Mutating a nanobody against a DUF2513 domain

The nanobody covers a patch of helix, strand and loop on a DUF2513 domain-containing protein from Lacticaseibacillus paracasei, where acidic side chains lie beside hydrophobic ones. Every structure and outcome here is computed, and none is measured.

Target: MRLDPDCIRDVLLTVERHTTYSRIVEPACFIADGLVEKYGEEKLLCHIQKAEAAGFFNEFESRTEGDFTIRGLSTVGHEFLLDSFS

Starting nanobody: DVQLVESGGGLVQPGGSLRLSCAASGRTSSIYLMGWFRQAPGKAREFVVAIGRYGAYVDAVSLEGRFTISRDNAKNTVYLQINSLRPEDTAVYYCASTWGGRFGFITSADDFDYWGQGTLVTVSS

Backbone model:
């Protein structure tokens, strides 16, 4: 699957938005932000996993493939997101 | 291996409120999304609202924020507060949940793995 920069950026934006004020990011957050409708399940999961593999998340924990938590963006994740706006 | 039991349905007047409950039992640790669908006579089952393990939720836009969902993981129970009831809210309300082994991102009835038997809500003049 080809990397979609818009999808990666949207994933990081959802994580940043939902971790404000000590909240945990969970799969329902991506549904609520419309990313499943925009990209579909397969593409969205692929890009979440690419972001994790790139080190963009601080604490990615998975119970199963579709039941996971993310505590926030890492420093690298924040820098990537900032650069994507320029 | 998951059983869902709804309660709280009944007859109410327009403008009234009801609180529905759905208690899950069995292999509840495997459940990620819990939520509600409804089916009016002669219509397809439609999505109402669902909530994730940590409280993030998705609701149908057509409900205009009149429905509030909450989840008590210690009791494996979700609650649906239905306010400002209208005759068009008359339906059988079904509790549904997804197995967390897949995405759990979907709000289509076909993507939910476990279903309750339903509880009737009647809003009459």

Numbering runs sequentially along each chain, not by an antibody scheme. All mutations are in the nanobody, mostly in its binding loops, CDR1 to CDR3. Each variant is compared with the parent, the best design so far.

Is combining tyrosine 32 to leucine, arginine 53 to lysine and arginine 102 to histidine harmful or helpful? Tyr32 (CDR1) hydrogen-bonds to target Glu26 and Ala28, while Arg53 (CDR2) and Arg102 (CDR3) form salt bridges with target Asp67 and Glu41. Very harmful, the prediction suggests. No reliable pose emerges, perhaps because several polar links are disturbed together.

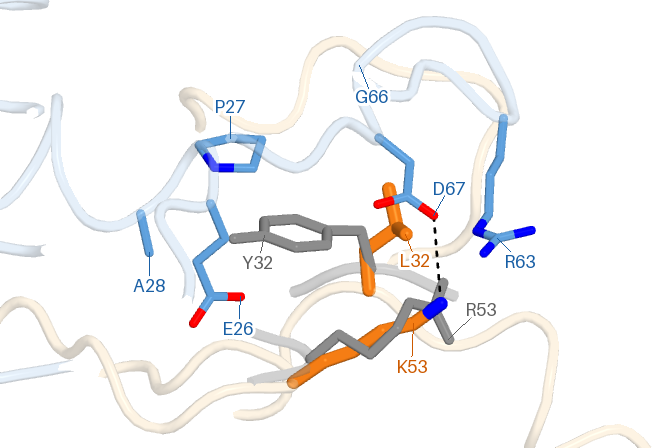
Tyrosine 32 to leucine and arginine 53 to lysine near target Glu26 and Asp67, with old side chains gray, new ones orange and target residues blue. Throughout, dashed lines are the polar contacts of just the one model drawn; the description keeps to bonds found in a majority of the models.

What's the likely effect of tyrosine 54 to arginine, glycine 100 to lysine and phenylalanine 105 to tyrosine? Tyr54 (CDR2) rests on target Ile24, Glu26 and Thr69. In CDR3, Gly100 hydrogen-bonds to target Thr64 and Gly66, and Phe105 grazes target Val36 and Glu41. Likely a large loss in binding. The pose is uncertain; adding positive charge near an acidic surface apparently isn't enough.

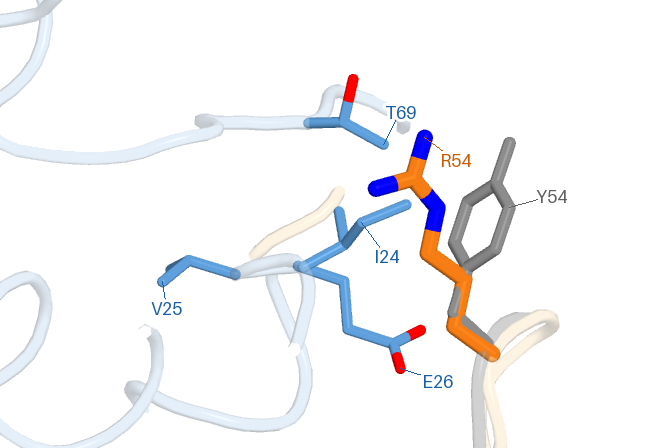
Tyrosine 54 to arginine, overlaid on the parent's pose near target Ile24, Glu26 and Thr69.

Does tyrosine 54 to arginine, with phenylalanine 103 to glycine and phenylalanine 105 to asparagine, compromise recognition? Besides the rings at 54 and 105, this replaces one in CDR3 that lies against target Glu41 and Leu45. Yes, predicted recognition suffers badly. The model cannot place the nanobody, plausibly because so much aromatic surface disappears.

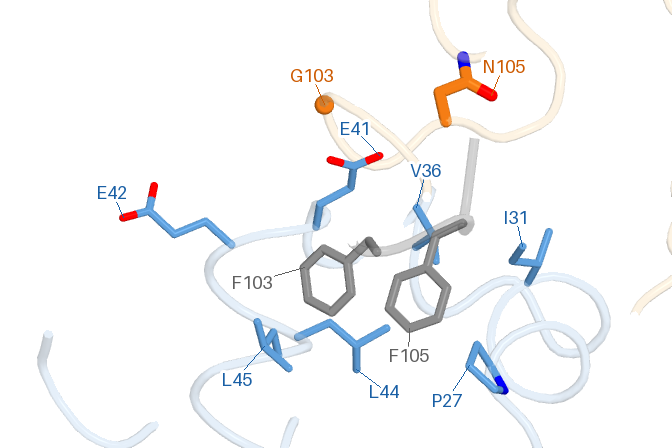
Phenylalanine 103 to glycine and phenylalanine 105 to asparagine, overlaid near target Val36, Glu41 and Leu45.

Does a variant with leucine 33 to serine and arginine 102 to phenylalanine show enhanced affinity? Leu33 (CDR1) brushes target Ala28 and Ile31, and Arg102 pairs with target Glu41. No, predicted affinity is greatly diminished. No dependable complex forms, and either the lost charge or the smaller, polar residue at 33 could be responsible.

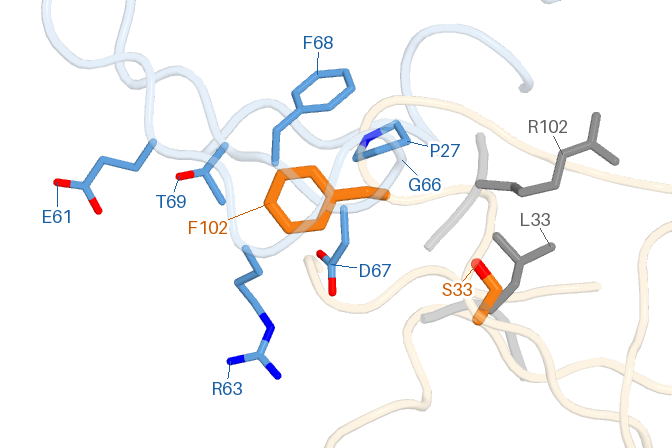
Leucine 33 to serine and arginine 102 to phenylalanine, overlaid near target Pro27, Arg63 and Asp67.

Which direction does binding move with phenylalanine 103 to glycine alone? The ring packs against target Glu41 and Leu45. Sharply downward, in the prediction. The pose becomes unreliable, probably because glycine leaves that surface uncovered and loosens the loop.

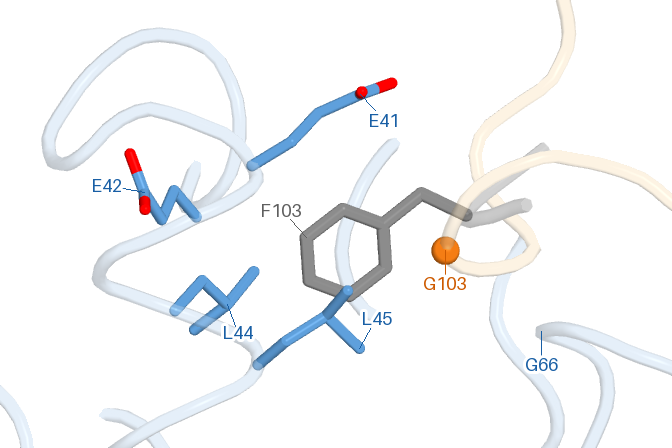
Phenylalanine 103 to glycine near target Glu41 and Leu45.

Is phenylalanine 103 to tyrosine harmful or helpful? This adds a hydroxyl to the same ring beside target Glu41 and Leu45. Helpful, by the prediction, and the variant becomes the parent. Tyr103 stays on Leu45, while the nanobody's Phe105 now packs against target Phe30 and Glu41. Keeping the ring while slightly resettling the loop may explain the gain.

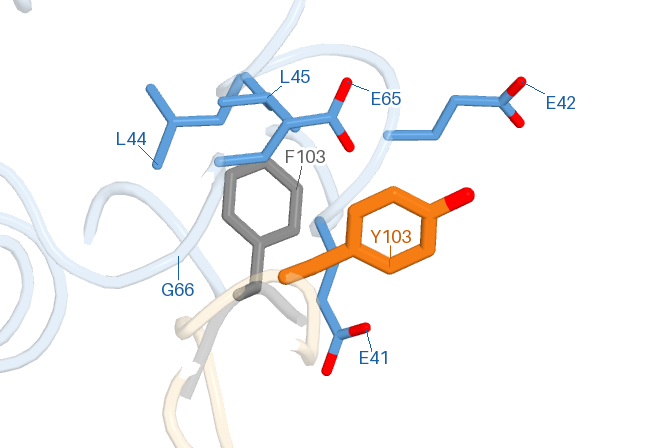
Phenylalanine 103 to tyrosine near target Glu41, Leu45 and Gly66.

What's the likely effect of arginine 53 to tyrosine, threonine 107 to arginine and aspartate 111 to leucine? Arg53 pairs with target Asp67. In CDR3, Thr107 has no lasting contact and Asp111 sits near the like-charged target Glu41. Likely a large loss, with no trustworthy pose. Any relief of repulsion may be outweighed by the broken salt bridge.

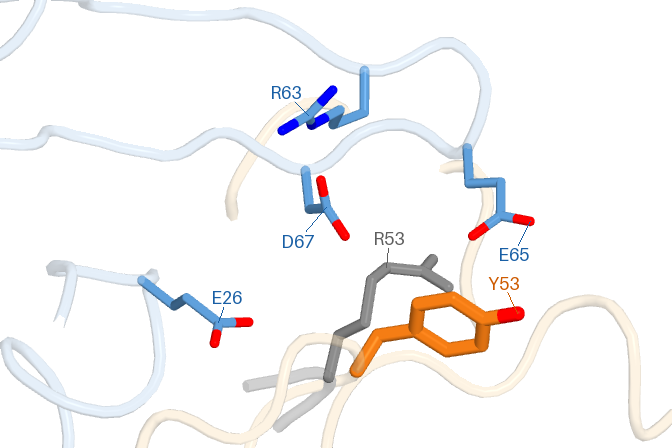
Arginine 53 to tyrosine near target Glu26, Arg63 and Asp67.

Does arginine 102 to lysine compromise recognition? In this parent, Arg102 only skims target Gly66. Yes, predicted recognition falls steeply. Lys102 makes a backbone-to-backbone hydrogen bond with Gly66 and keeps the charge, so the contacts leave the drop unexplained.

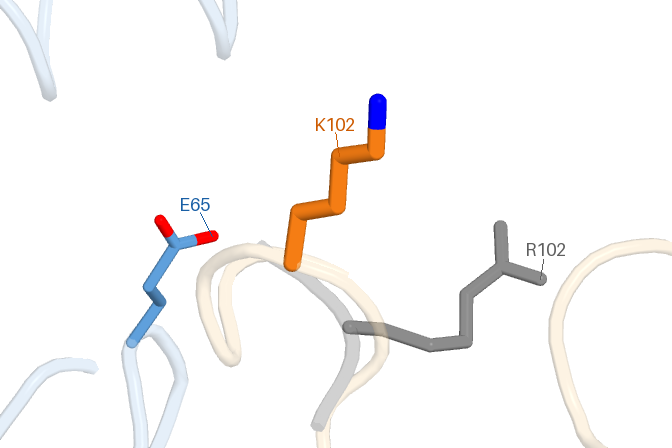
Arginine 102 to lysine near target Glu65.

Do tyrosine 32 to tryptophan and glycine 101 to glutamine enhance affinity? Tyr32 fits against target Glu26, Pro27 and Asp67, and Gly101 (CDR3) grazes target Thr64. No, predicted affinity is much diminished. The placement is uncertain; both replacements are bulkier, and tryptophan lacks tyrosine's hydrogen-bonding hydroxyl.

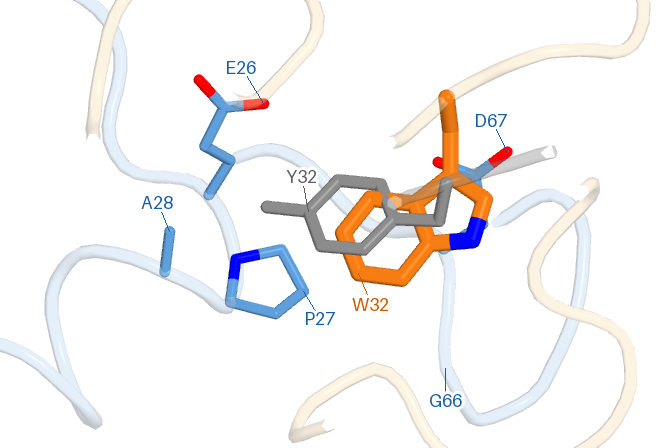
Tyrosine 32 to tryptophan near target Glu26, Pro27 and Asp67.

Which direction does binding move with tyrosine 54 to arginine and tyrosine 103 to glycine? The first ring covers target Glu26 and Thr69, the second target Leu45. Far downward, as modelled. No convincing pose remains. Glycine at 103 was damaging alone, so this says little about arginine at 54.

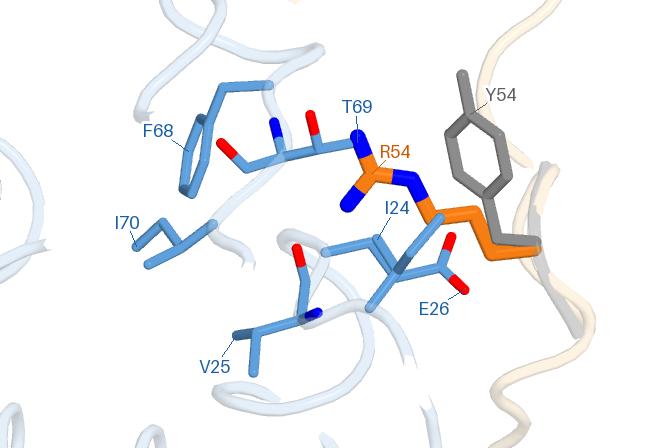
Tyrosine 54 to arginine, overlaid near target Glu26 and Thr69.

Is combining glycine 52 to asparagine, alanine 56 to methionine and valine 58 to phenylalanine harmful or helpful? In CDR2, Gly52 skims target Glu26 and Ala28, Ala56 nestles against those and Cys29, and Val58 meets target Ile31 and Ala32. Very harmful, it is predicted. The model finds no secure fit, suggesting too little room for three larger side chains.

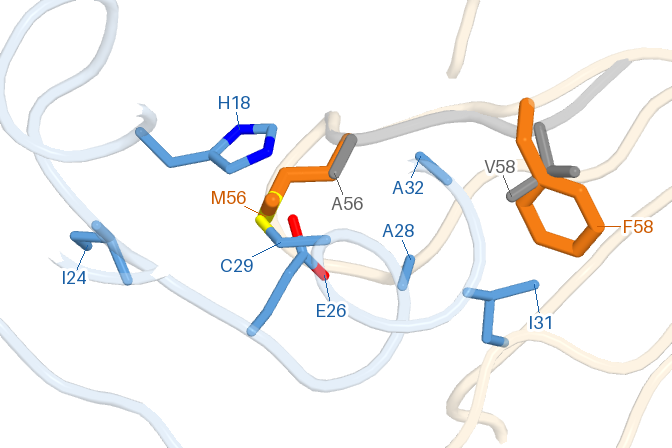
Alanine 56 to methionine and valine 58 to phenylalanine, overlaid near target Ala28, Cys29, Ile31 and Ala32.

What's the likely effect of glycine 52 to alanine and glycine 55 to aspartate? Gly52 lies close to target Glu26, to which Gly55's backbone hydrogen-bonds. Likely a large loss. Ala52 presses on Glu26 and Asp55 keeps the bond, but the nanobody's Ser29 and Arg53 lose contacts with target Arg63, as does its Tyr32 with target Asp67. Crowding or charge repulsion may displace the loops.

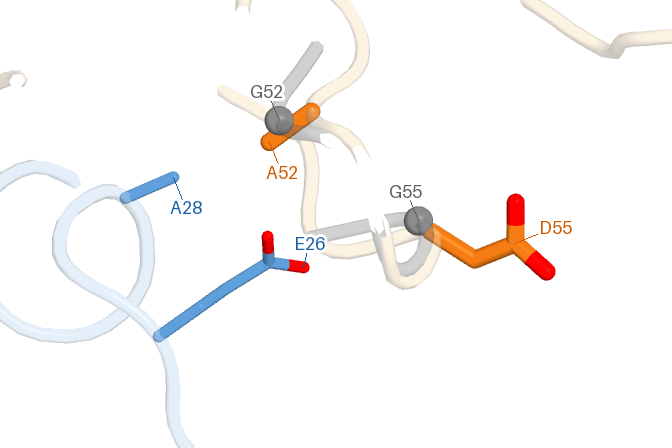
Glycine 52 to alanine and glycine 55 to aspartate near target Glu26 and Ala28.

Does threonine 107 to tyrosine compromise recognition? The threonine has no consistent contact with the target. Yes, severely, according to the prediction. The pose is unreliable, and no lost contact at 107 explains why.

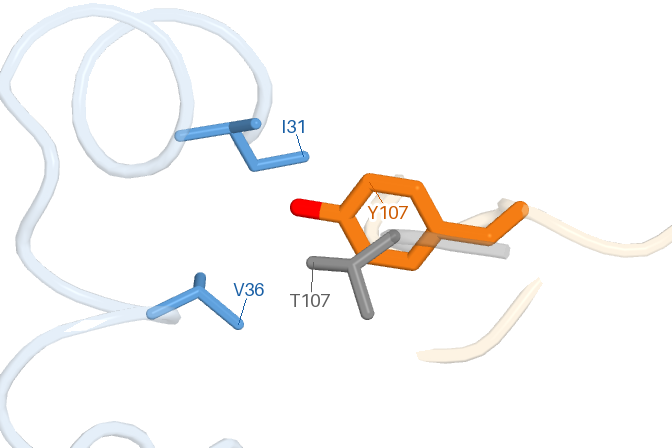
Threonine 107 to tyrosine near target Ile31 and Val36.

Does arginine 53 to tyrosine alone enhance affinity? The arginine pairs with target Asp67 and lies against target Arg63, despite their like charges. No, predicted affinity drops greatly. The nanobody finds no settled position, which suggests that the salt bridge matters more than the repulsion.

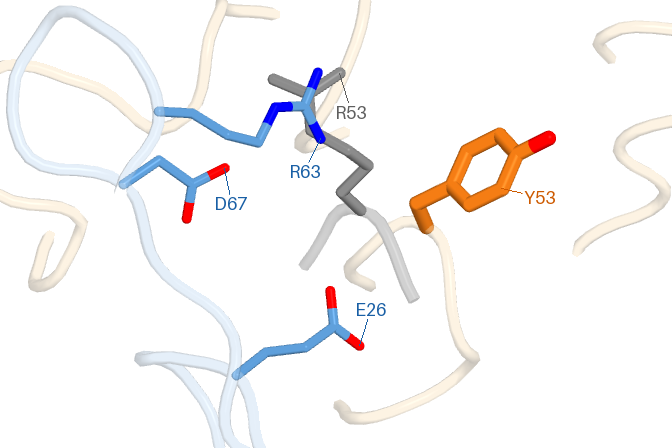
Arginine 53 to tyrosine near target Glu26, Arg63 and Asp67.

Which direction does binding move with arginine 102 to lysine plus phenylalanine 112 to alanine? Arg102 skims target Gly66, and Phe112 (CDR3) has no steady contact. Upward, in the prediction, and both mutations carry forward. Lys102's backbone bonds to target Glu41. The nanobody's Tyr32, Leu33 and Tyr103 gain packing on target Ala28, Ile31 and Pro27 respectively, though its Gly100 and Phe105 lose contacts. Since the lysine alone fared badly, Ala112 may help indirectly by letting CDR3 rearrange.

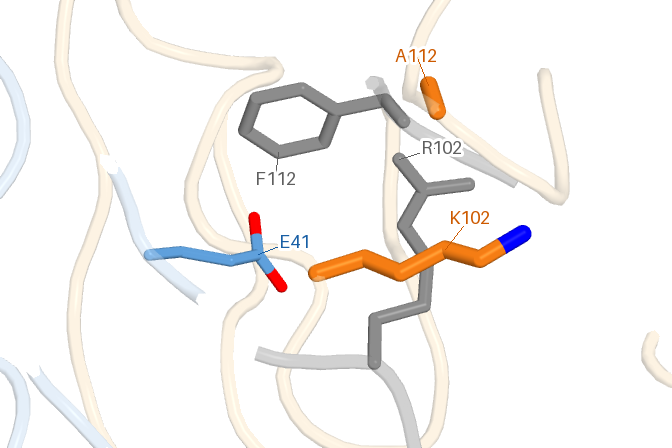
Arginine 102 to lysine and phenylalanine 112 to alanine near target Glu41, with the old nanobody laid onto the new pose.

Is combining tryptophan 99 to valine, isoleucine 106 to valine and threonine 107 to tyrosine harmful or helpful? Of these CDR3 residues, only Ile106 reliably touches the target, at Ile31. Helpful, as modelled, giving a new parent. Val99 makes no steady contact, Val106 keeps Ile31, and Tyr107 lies on target Val36 and Glu37, hydrogen-bonding to the latter's backbone. That tyrosine was harmful alone in an earlier parent, so smaller residues elsewhere in the loop may be what accommodates it.

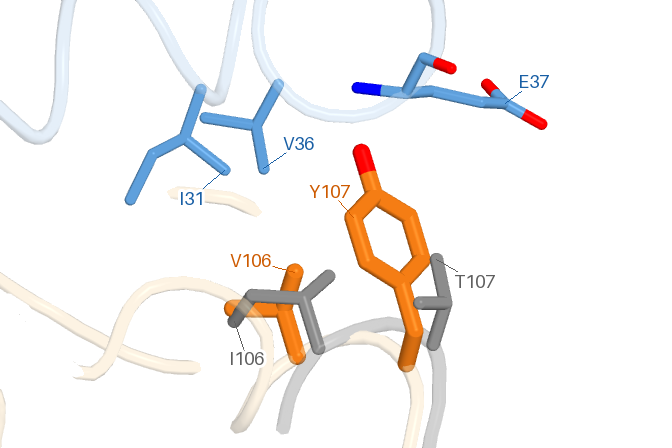
Threonine 107 to tyrosine and isoleucine 106 to valine near target Ile31, Val36 and Glu37.

What's the likely effect of valine 106 to leucine? The valine packs against target Ile31. Likely a large loss. Leu106 leaves Ile31, as do the nanobody's Leu33 and Tyr103, while its Phe105 moves in. Branching next to the backbone, shared by valine and isoleucine, may hold the loop in shape.

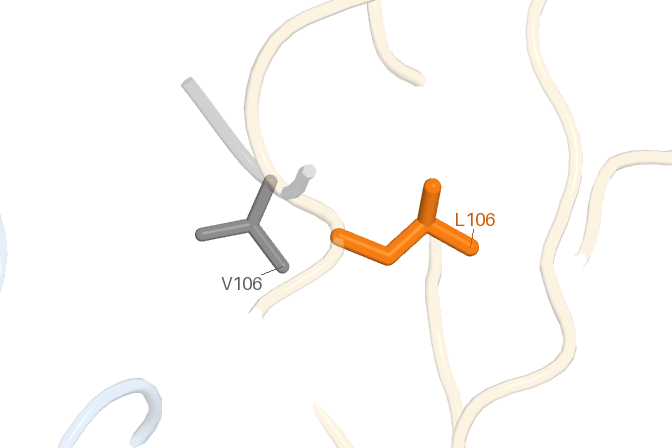
Valine 106 to leucine, with the old nanobody laid onto the new pose.

Do arginine 53 to tyrosine, valine 58 to lysine and tyrosine 107 to arginine compromise recognition? The original residues engage target Asp67, Ile31 and Ala32, and Val36 and Glu37, respectively. Yes, predicted recognition is far poorer. The pose shifts, the salt bridge disappears, and Lys58 and Arg107 merely brush target Ala32 and Glu37. Charged side chains seem poor substitutes for this packing, though tyrosine at 53 was already damaging alone.

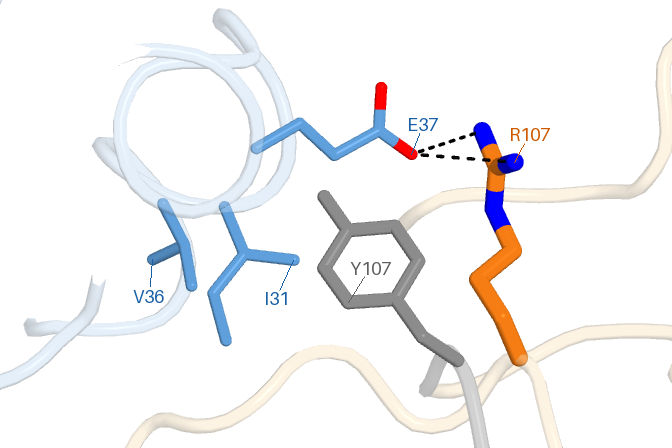
Tyrosine 107 to arginine near target Ile31, Val36 and Glu37.

Do leucine 33 to isoleucine and lysine 102 to arginine enhance affinity? Leu33 rests on target Ile31, and Lys102 now grazes target Glu41. No, predicted affinity is far lower, without a credible pose. Both changes are conservative, and their effects cannot be separated.

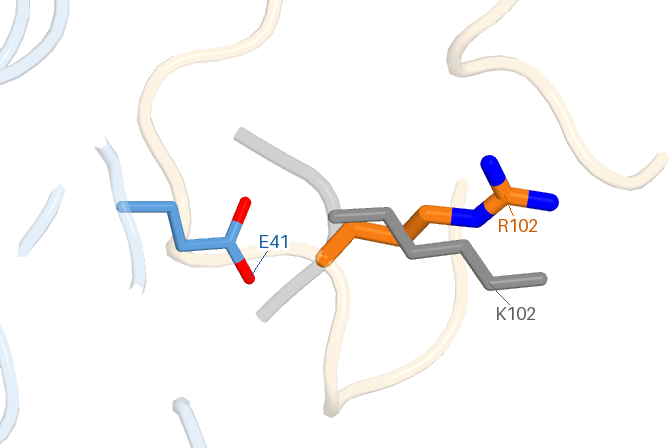
Lysine 102 to arginine, overlaid near target Glu41.

The best design, predicted to bind far better than the start and with a confidently modelled interface, carries Val99, Lys102, Tyr103, Val106, Tyr107 and Ala112, all in CDR3.

Final nanobody: DVQLVESGGGLVQPGGSLRLSCAASGRTSSIYLMGWFRQAPGKAREFVVAIGRYGAYVDAVSLEGRFTISRDNAKNTVYLQINSLRPEDTAVYYCASTVGGKYGFVYSADDADYWGQGTLVTVSS

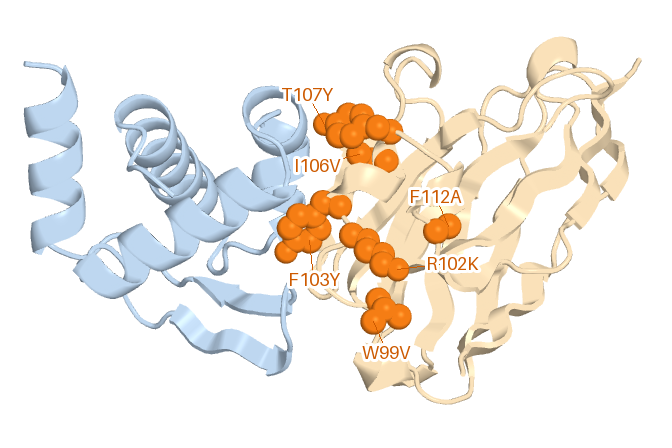
The final complex, with the target pale blue, the nanobody pale orange and the mutated side chains as orange spheres.

The predictions favor keeping CDR1 and CDR2 intact. Target Glu26 takes hydrogen bonds from the nanobody's Tyr32 and the backbone of its residues 53 to 56, and target Asp67 wants Arg53. Small residues at nanobody positions 52, 55, 56 and 58 appear to suit this close fit.

In CDR3, they favor tyrosine at 103, which finally spans target Pro27, Ile31, Val36, Glu41 and Leu45 and hydrogen-bonds to the backbone of target Gly66. Position 106 suits valine or isoleucine against target Ile31. Tyr107 and Lys102 are favored only alongside other changes in the loop. The predictions argue against glycine at 103, leucine at 106, tyrosine at 53, crowding CDR2, and trading packing for positive charge just because the target is acidic.